# Fitting a minibinder to a TOBE domain protein

An arginine stands out on one strand of our target, a long, charged side chain beside a patch of leucine, alanine and valine. The target is a TOBE domain-containing protein from an unclassified Nocardioides, and its designed partner is a helical minibinder of 74 residues.

Target sequence: RATGLLVTHDQSEALSLSDQVAVLRDGRLIQAGSPADVYLTPHDPELARFVGGATSLRGLAGSGRSATCALGPVTMTHPASADEVILVIRPDQVVLDPGGVEARVDEVSFYGHDAAIRLSVAGAALVARVAGPTAPAAGDHVRIGVRGAVHAYPAPVRD

Starting binder: MKLIDIKEHLVKLFGEDSEKASKILTYIIIQLDSGENPEKSVKKLRKFFKKIGVEEKATEEILSLFEKYVKENQ

Computed backbone of the complex, before any changes:
Amino acid sequence: RATGLLVTHDQSEALSLSDQVAVLRDGRLIQAGSPADVYLTPHDPELARFVGGATSLRGLAGSGRSATCALGPVTMTHPASADEVILVIRPDQVVLDPGGVEARVDEVSFYGHDAAIRLSVAGAALVARVAGPTAPAAGDHVRIGVRGAVHAYPAPVRD
Amino acid sequence: MKLIDIKEHLVKLFGEDSEKASKILTYIIIQLDSGENPEKSVKKLRKFFKKIGVEEKATEEILSLFEKYVKENQ
């Protein structure tokens, strides 16, 4: 049984080497659980970005689990309690989709079986992880969408 | 004014579950997320609305709401 301590560093090694992970922020325990729990159900958007490279986007919740964001319609893991949410989208959930929204490919990191693609949608940056053979080239314009249900968190309440 | 108010107006104009309303809402959110000058965003929105066949009257109503939202939430 191995427990990893994760503190704002290269999180990939802690997740792959540990049976249990404790995440600290400013000396306080934010989340503890299996690597899968931390990766798939992060406590907040900051942790999602830190552990999984997730992108936060504003969203407008609809009926049930539906929402709309800059990547078009998405499904949330649970119905939201507020109209406006922060949607957290992991790179593995961003897919090439002919029916999706237009994005520019800024950078491609090719690893063989998969590739990491840095994309821009109206100036907002996000990362997609796609199958290597399907990877576009830097400078390409592609269409993208979201696969699977995404986590939603309360948007900051303002005046 | 809240973003939901804009959505409700789009439903009023185009009906519930309208593909056109969904595309308009998506593009409005894209413009809000871009951080661009509101005047540039209005020009882009107007061009997009014309491209997808939104009538001039509806276009001006939607743009008025967009401008009000941006002013109140900047």

That arginine is Arg58, and it begins in a salt bridge with the binder's Asp33. The binder's first helix rests on target Leu60, while its second runs across target Thr68, Ala70 and Ala122. Every structure and outcome here is a computed prediction, with no experiment behind it. Each mutant is built from, and compared with, the best design so far, which we call the template.

## Around the target's Arg58 and Leu60

Is D33Y a gain-of-affinity mutation? No, predicted affinity falls sharply. Tyrosine replaces the negative charge that pairs with target Arg58 with a large, neutral ring, and the binder no longer has a reliable modelled position. The lost charge, the added bulk or both may be responsible.

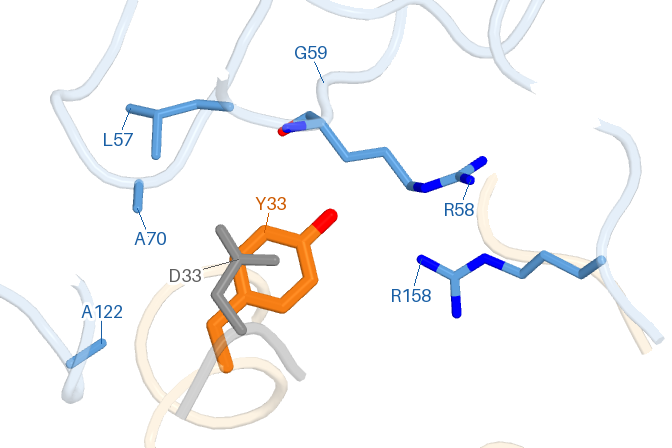
D33Y, with the old side chain in gray, the new one in orange, and target residues including Leu57, Arg58 and Ala70 in blue. These views use one predicted model apiece and draw its polar contacts as dashes; the discussion ignores those that don't recur across predictions.

Do K7D and L25A together make a stronger binder, a weaker one, or no difference? A much weaker one is predicted. In the template, Lys7 and Leu25 both lean on target Leu60, and Leu25 also reaches target Thr68. The mutant's placement is uncertain. Shorter side chains probably leave this patch poorly covered, though neither mutation is tested alone.

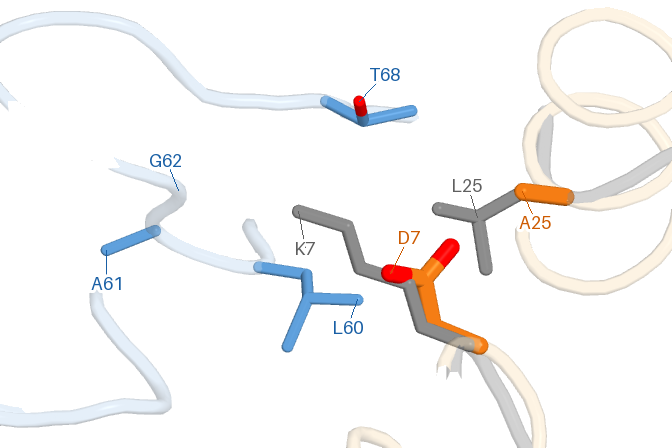
K7D and L25A beside target Leu60, Ala61, Gly62 and Thr68.

## Where helices 1 and 2 meet the target

Compared with the template, does the I30A version bind better? Yes, predicted binding improves. The binder's Ile30 touches target Ala70, Val121 and Ala122, whereas alanine keeps only Ala70, and neighbouring Ile29 loses its own contact with that residue. In exchange, binder Asp33 settles against target Arg58 and hydrogen-bonds to its backbone, and binder Leu3 reaches target Glu84. Trimming the side chain seems to let the helix sit more comfortably. I30A joins the template.

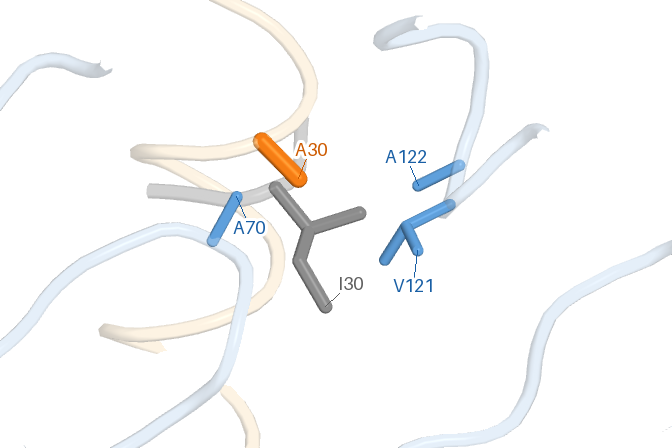
I30A facing target Ala70, Val121 and Ala122.

What is the effect of K2R, L3Y, I4W and L25N? It is strongly unfavourable for modelled binding. The template's Leu3, Ile4 and Leu25 gather around target Leu60, while its Lys2 only grazes target Glu84. The mutant finds no convincing fit. Large rings could crowd this cluster, and asparagine is a polar substitute for leucine, but the effects cannot be separated.

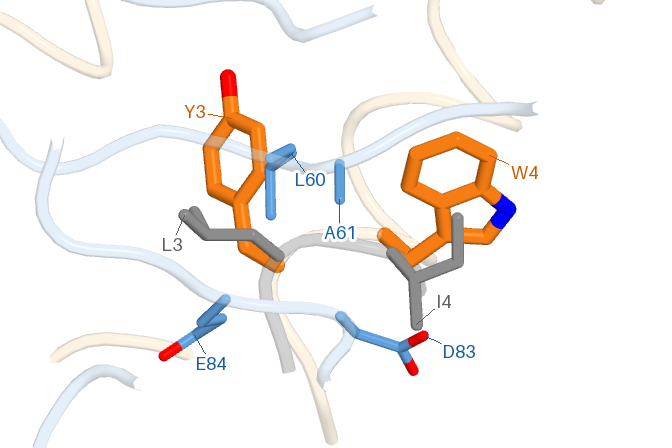
L3Y and I4W near target Leu60, Ala61, Asp83 and Glu84.

What should we expect from S22L with I24V? Stronger binding, probably. The binder's Ser22 has no lasting contact with the target, but leucine reaches target Pro73, whose ring offers a good nonpolar surface. Binder position 24 stays out of steady contact with either side chain, and binder Asn73 slips away from target Arg158. The leucine is the likelier source of the gain, though it is not isolated. Both mutations are carried forward.

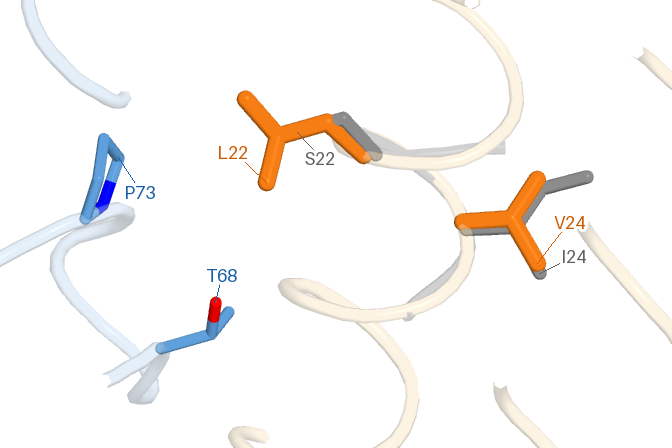
S22L and I24V, shown with target Thr68 and Pro73.

Does combining K2R, Y27F, I29V and A30S raise affinity? No, computed affinity drops steeply. Binder position 27 loses its contact with target Ala122, and the shorter Val29 keeps target Arg58 and Cys69 but gives up Thr68. Ser30 still meets target Ala70, now bringing a hydroxyl to a nonpolar partner, and position 2 remains peripheral. Thinner packing along helix 2 may explain the drop, which comes even though binder Asn73 regains target Arg158.

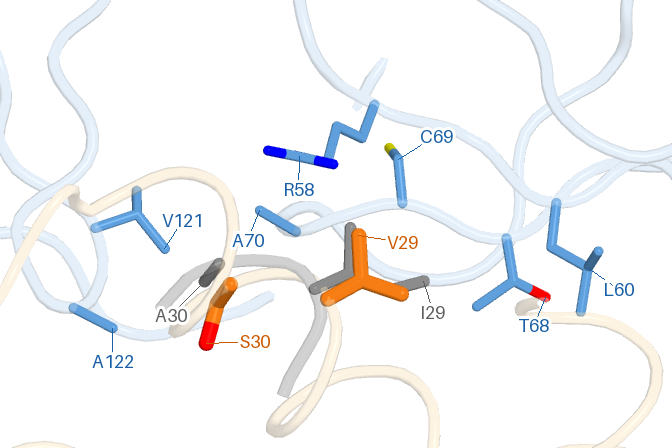
I29V and A30S among target residues including Arg58, Thr68, Cys69 and Ala70.

Is the mutant carrying L3I and Y27F stronger, weaker or unchanged? Weaker, by prediction. Ile3 keeps leucine's contacts with target Leu60 and Glu84, including the backbone hydrogen bond, and Phe27 still lies against target Ala122. Elsewhere, binder Tyr69 loses a hydrogen bond to target Glu84. That may contribute, but the contacts at the mutated positions do not explain the decline.

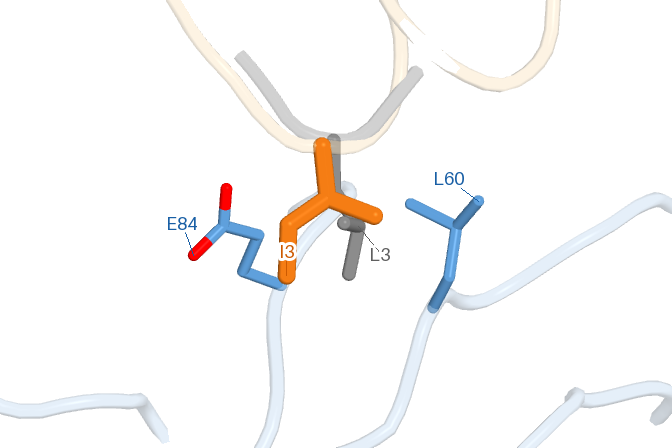
L3I next to target Leu60 and Glu84.

## The target's Asp83 and the binder's loops

Does a version with I4R and K7H improve on the template? No, predicted binding is on a par. Like isoleucine, Arg4 touches target Leu60 and Asp83, and it adds a salt bridge to that aspartate and a hydrogen bond to the backbone of target Ala61. His7 takes over lysine's contact with target Leu60. The new polar bonds may only repay the cost of pulling those groups away from water.

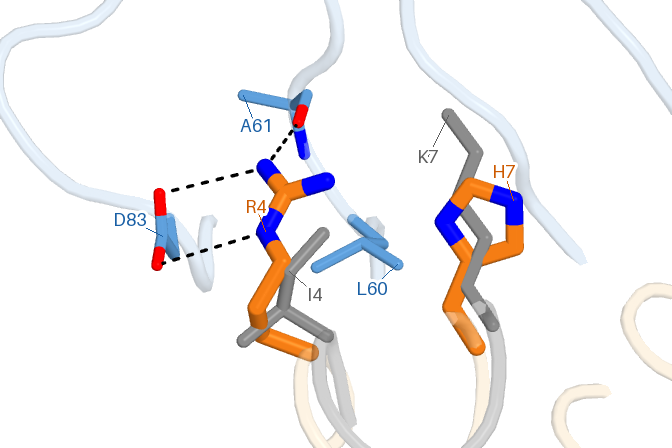
I4R and K7H with target Leu60, Ala61 and Asp83.

How does E36A affect binding? It is neutral in the computed comparison. Position 36 lies in a binder loop, where neither glutamate nor alanine steadily engages the target, so removing the charge breaks no lasting contact.

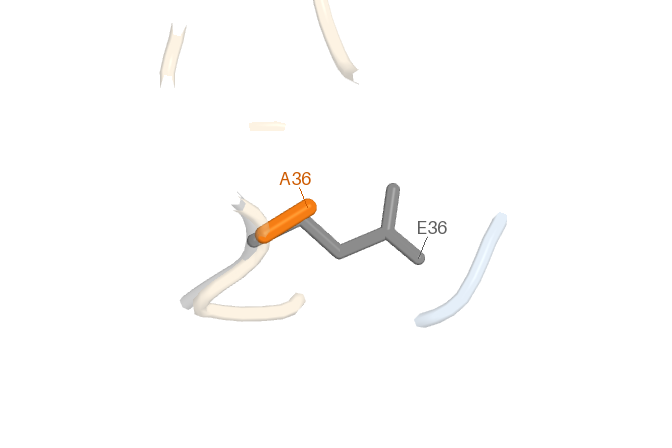
E36A, with no target residue near enough to draw.

What would Q74L be expected to do? Leave binding roughly unchanged. The binder's last residue brushes target Arg158 as glutamine and target Arg58 as leucine. Such glancing contact probably buries too little surface to reward a nonpolar side chain.

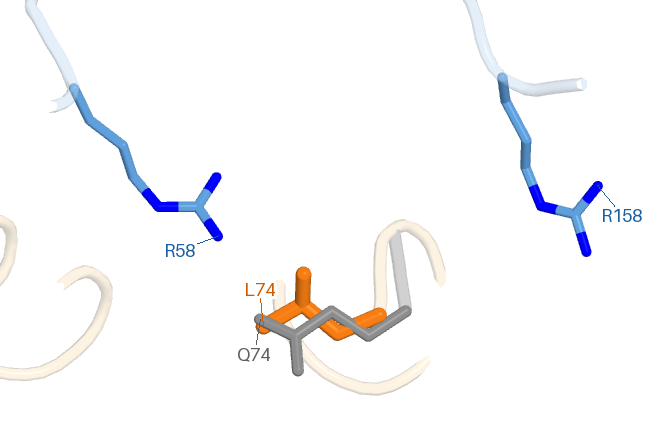
Q74L with target Arg58 and Arg158.

Is I4R alone a gain in affinity? No, predicted affinity is about the same. Arginine again forms a salt bridge with target Asp83, but here it gives up isoleucine's contact with target Leu60, which looks like an even trade. The template still carries only I30A, S22L and I24V.

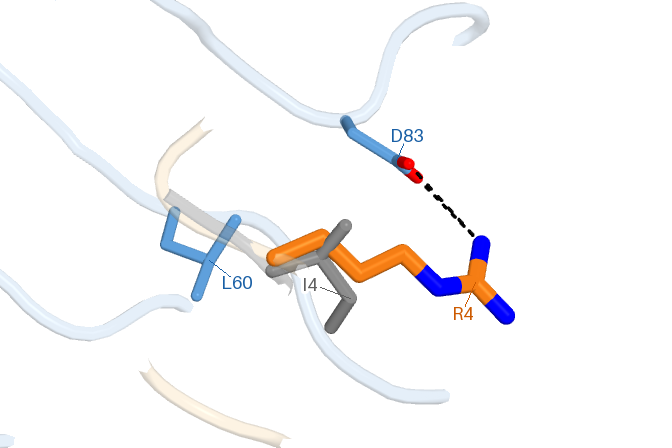
I4R beside target Leu60 and Asp83.

## The contact face of helix 2

Where does A30F with D33N belong: stronger, weaker or no change? Its predicted binding is far weaker. The template's Ala30 sits against target Ala70, while its Asp33 touches target Leu57 and holds Arg58 by both side chain and backbone. The mutant has no well-defined binding position. Phenylalanine may overfill a spot where alanine already outperforms isoleucine, and asparagine cannot form the salt bridge. Either could be enough.

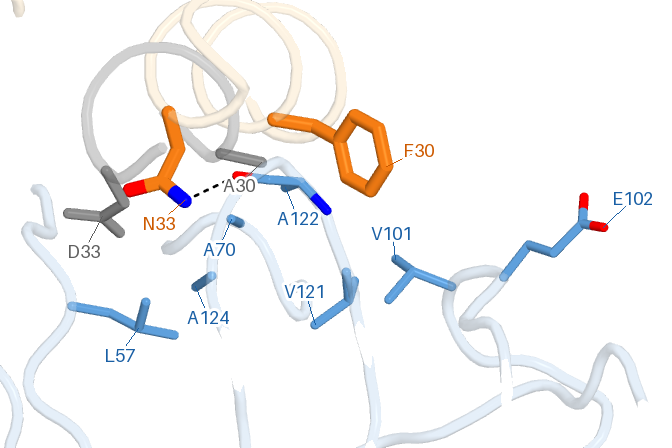
A30F and D33N among target residues including Leu57, Ala70, Val121 and Ala122.

Do L3E, T26M, L32N and D33E improve on the template? No, modelled binding declines severely, and the docking becomes uncertain. All four original residues touch the target: Leu3 at target Leu60 and Glu84, Thr26 at target Ala70 and Gly72, and both Leu32 and Asp33 at target Arg58. The leucines turn polar, methionine needs more room, and glutamate moves the charge farther out. Any of these could disturb the fit.

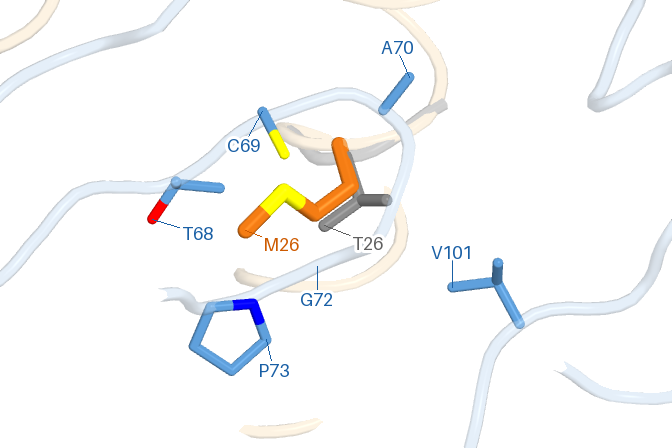
T26M, laid onto the template's pose, near target Thr68, Ala70, Gly72 and Pro73.

What effect do K7R, A30G, Q31H and N73S have? An unfavourable one, as predicted binding suffers. Arg7 keeps lysine's contact with target Leu60, but Gly30 merely skims target Ala70 and its surroundings. His31 rests on target Ala122 without the hydrogen bond that glutamine makes to its backbone. Binder Ile4 also leaves target Leu60, and binder Asp33 loses its salt bridge. New contacts from the binder's Ser73, Met1 and Tyr69 to target Arg158 apparently fail to compensate.

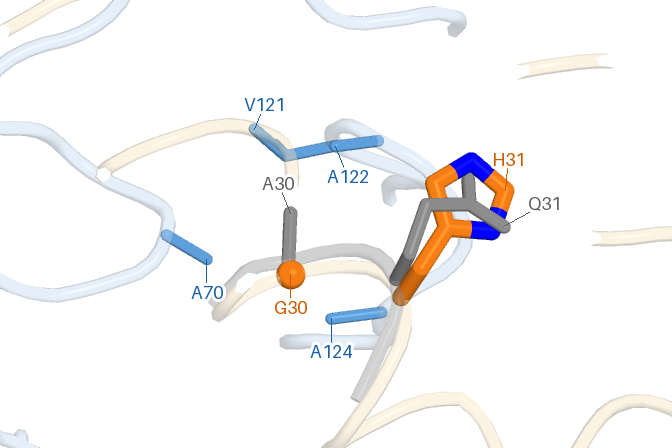
A30G and Q31H facing target Ala70, Val121, Ala122 and Ala124.

## The binder's surface and the flanks of the site

What should we expect from E56D? Roughly unchanged binding. The mutation shortens an acidic side chain on the binder's fourth helix while keeping its charge, and neither form makes a persistent contact with the target.

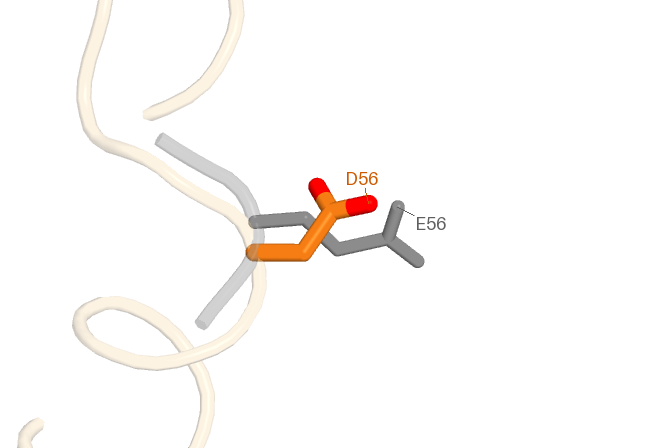
E56D, with no target residue close enough to show.

Do I4R, Q31I, E36A and E67K together gain affinity? Yes, predicted affinity improves. Arg4 retains target Leu60 while adding the salt bridge to Asp83 and the hydrogen bond to Ala61's backbone. Ile31 swaps glutamine's hydrogen bond for nonpolar contact with target Ala122, and binder Ser34 picks up target Ala124. Positions 36 and 67 have no steady partner before or after. Since I4R and E36A are each neutral alone, Q31I is a plausible contributor, but E67K or the combination could matter too. All four enter the template.

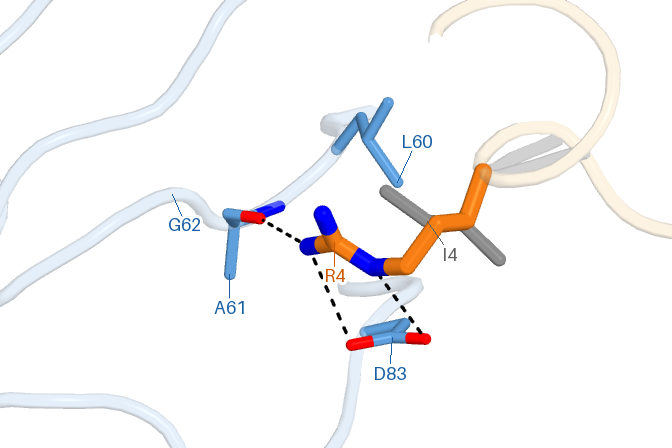
I4R with target Leu60, Ala61, Gly62 and Asp83.

Do L25R and D33H make the binder stronger, weaker or no different? Much weaker, according to the prediction, with no dependable placement on the target. Arginine puts a long, charged side chain where the template's Leu25 meets target Thr68, and histidine removes the negative charge facing target Arg58. The result fits the other losses of Asp33, although L25R may share the blame.

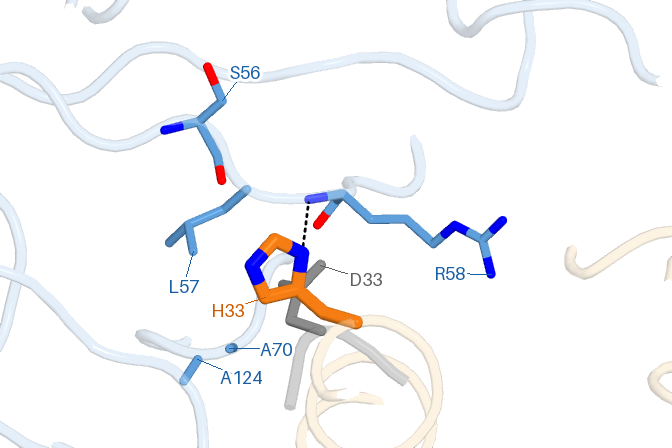
D33H near target residues including Ser56, Leu57 and Arg58.

## The whole interface

The best design carries I4R, S22L, I24V, I30A, Q31I, E36A and E67K. It is predicted to bind far better than the starting design, with a confidently modelled interface.

Final binder: MKLRDIKEHLVKLFGEDSEKALKVLTYIIAILDSGANPEKSVKKLRKFFKKIGVEEKATEEILSLFKKYVKENQ

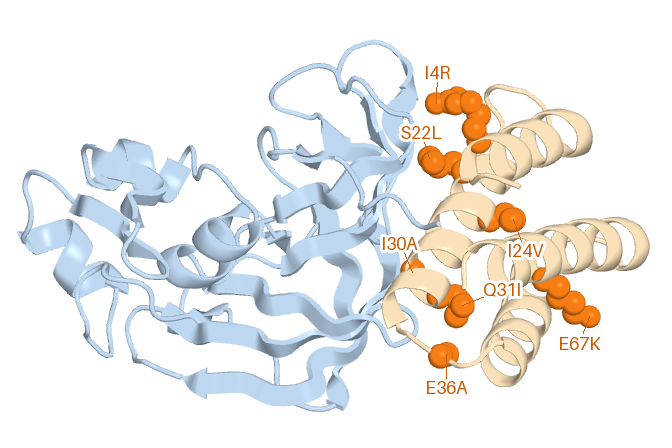
The final complex, with the target in pale blue, the binder in pale orange and the side chains that differ from the start as orange spheres.

The predictions favour an aspartate at binder position 33, engaging both the charge and the backbone of target Arg58. Every mutant that replaces it fares much worse, although only tyrosine is tried alone. At position 30 they favour alanine against target Ala70. It beats isoleucine directly, while serine, glycine and phenylalanine appear only in combinations that lose ground.

Around these positions, the favoured surface is largely nonpolar: binder Leu3 on target Leu60, Leu25 and Ile29 on target Thr68, Leu22 on target Pro73, and Tyr27 and Ile31 on target Ala122. Polar links complete the modelled interface, joining the binder's Arg4, Lys51 and Tyr69 to the target's Asp83, Glu102 and Glu84 respectively, though Arg4 brings no gain by itself.

For this target, the predictions argue against disturbing the binder's aspartate, adding bulk at position 30, or making the leucines at positions 3 and 25 smaller or more polar. They suggest little benefit from isolated changes to residues that hardly reach the target.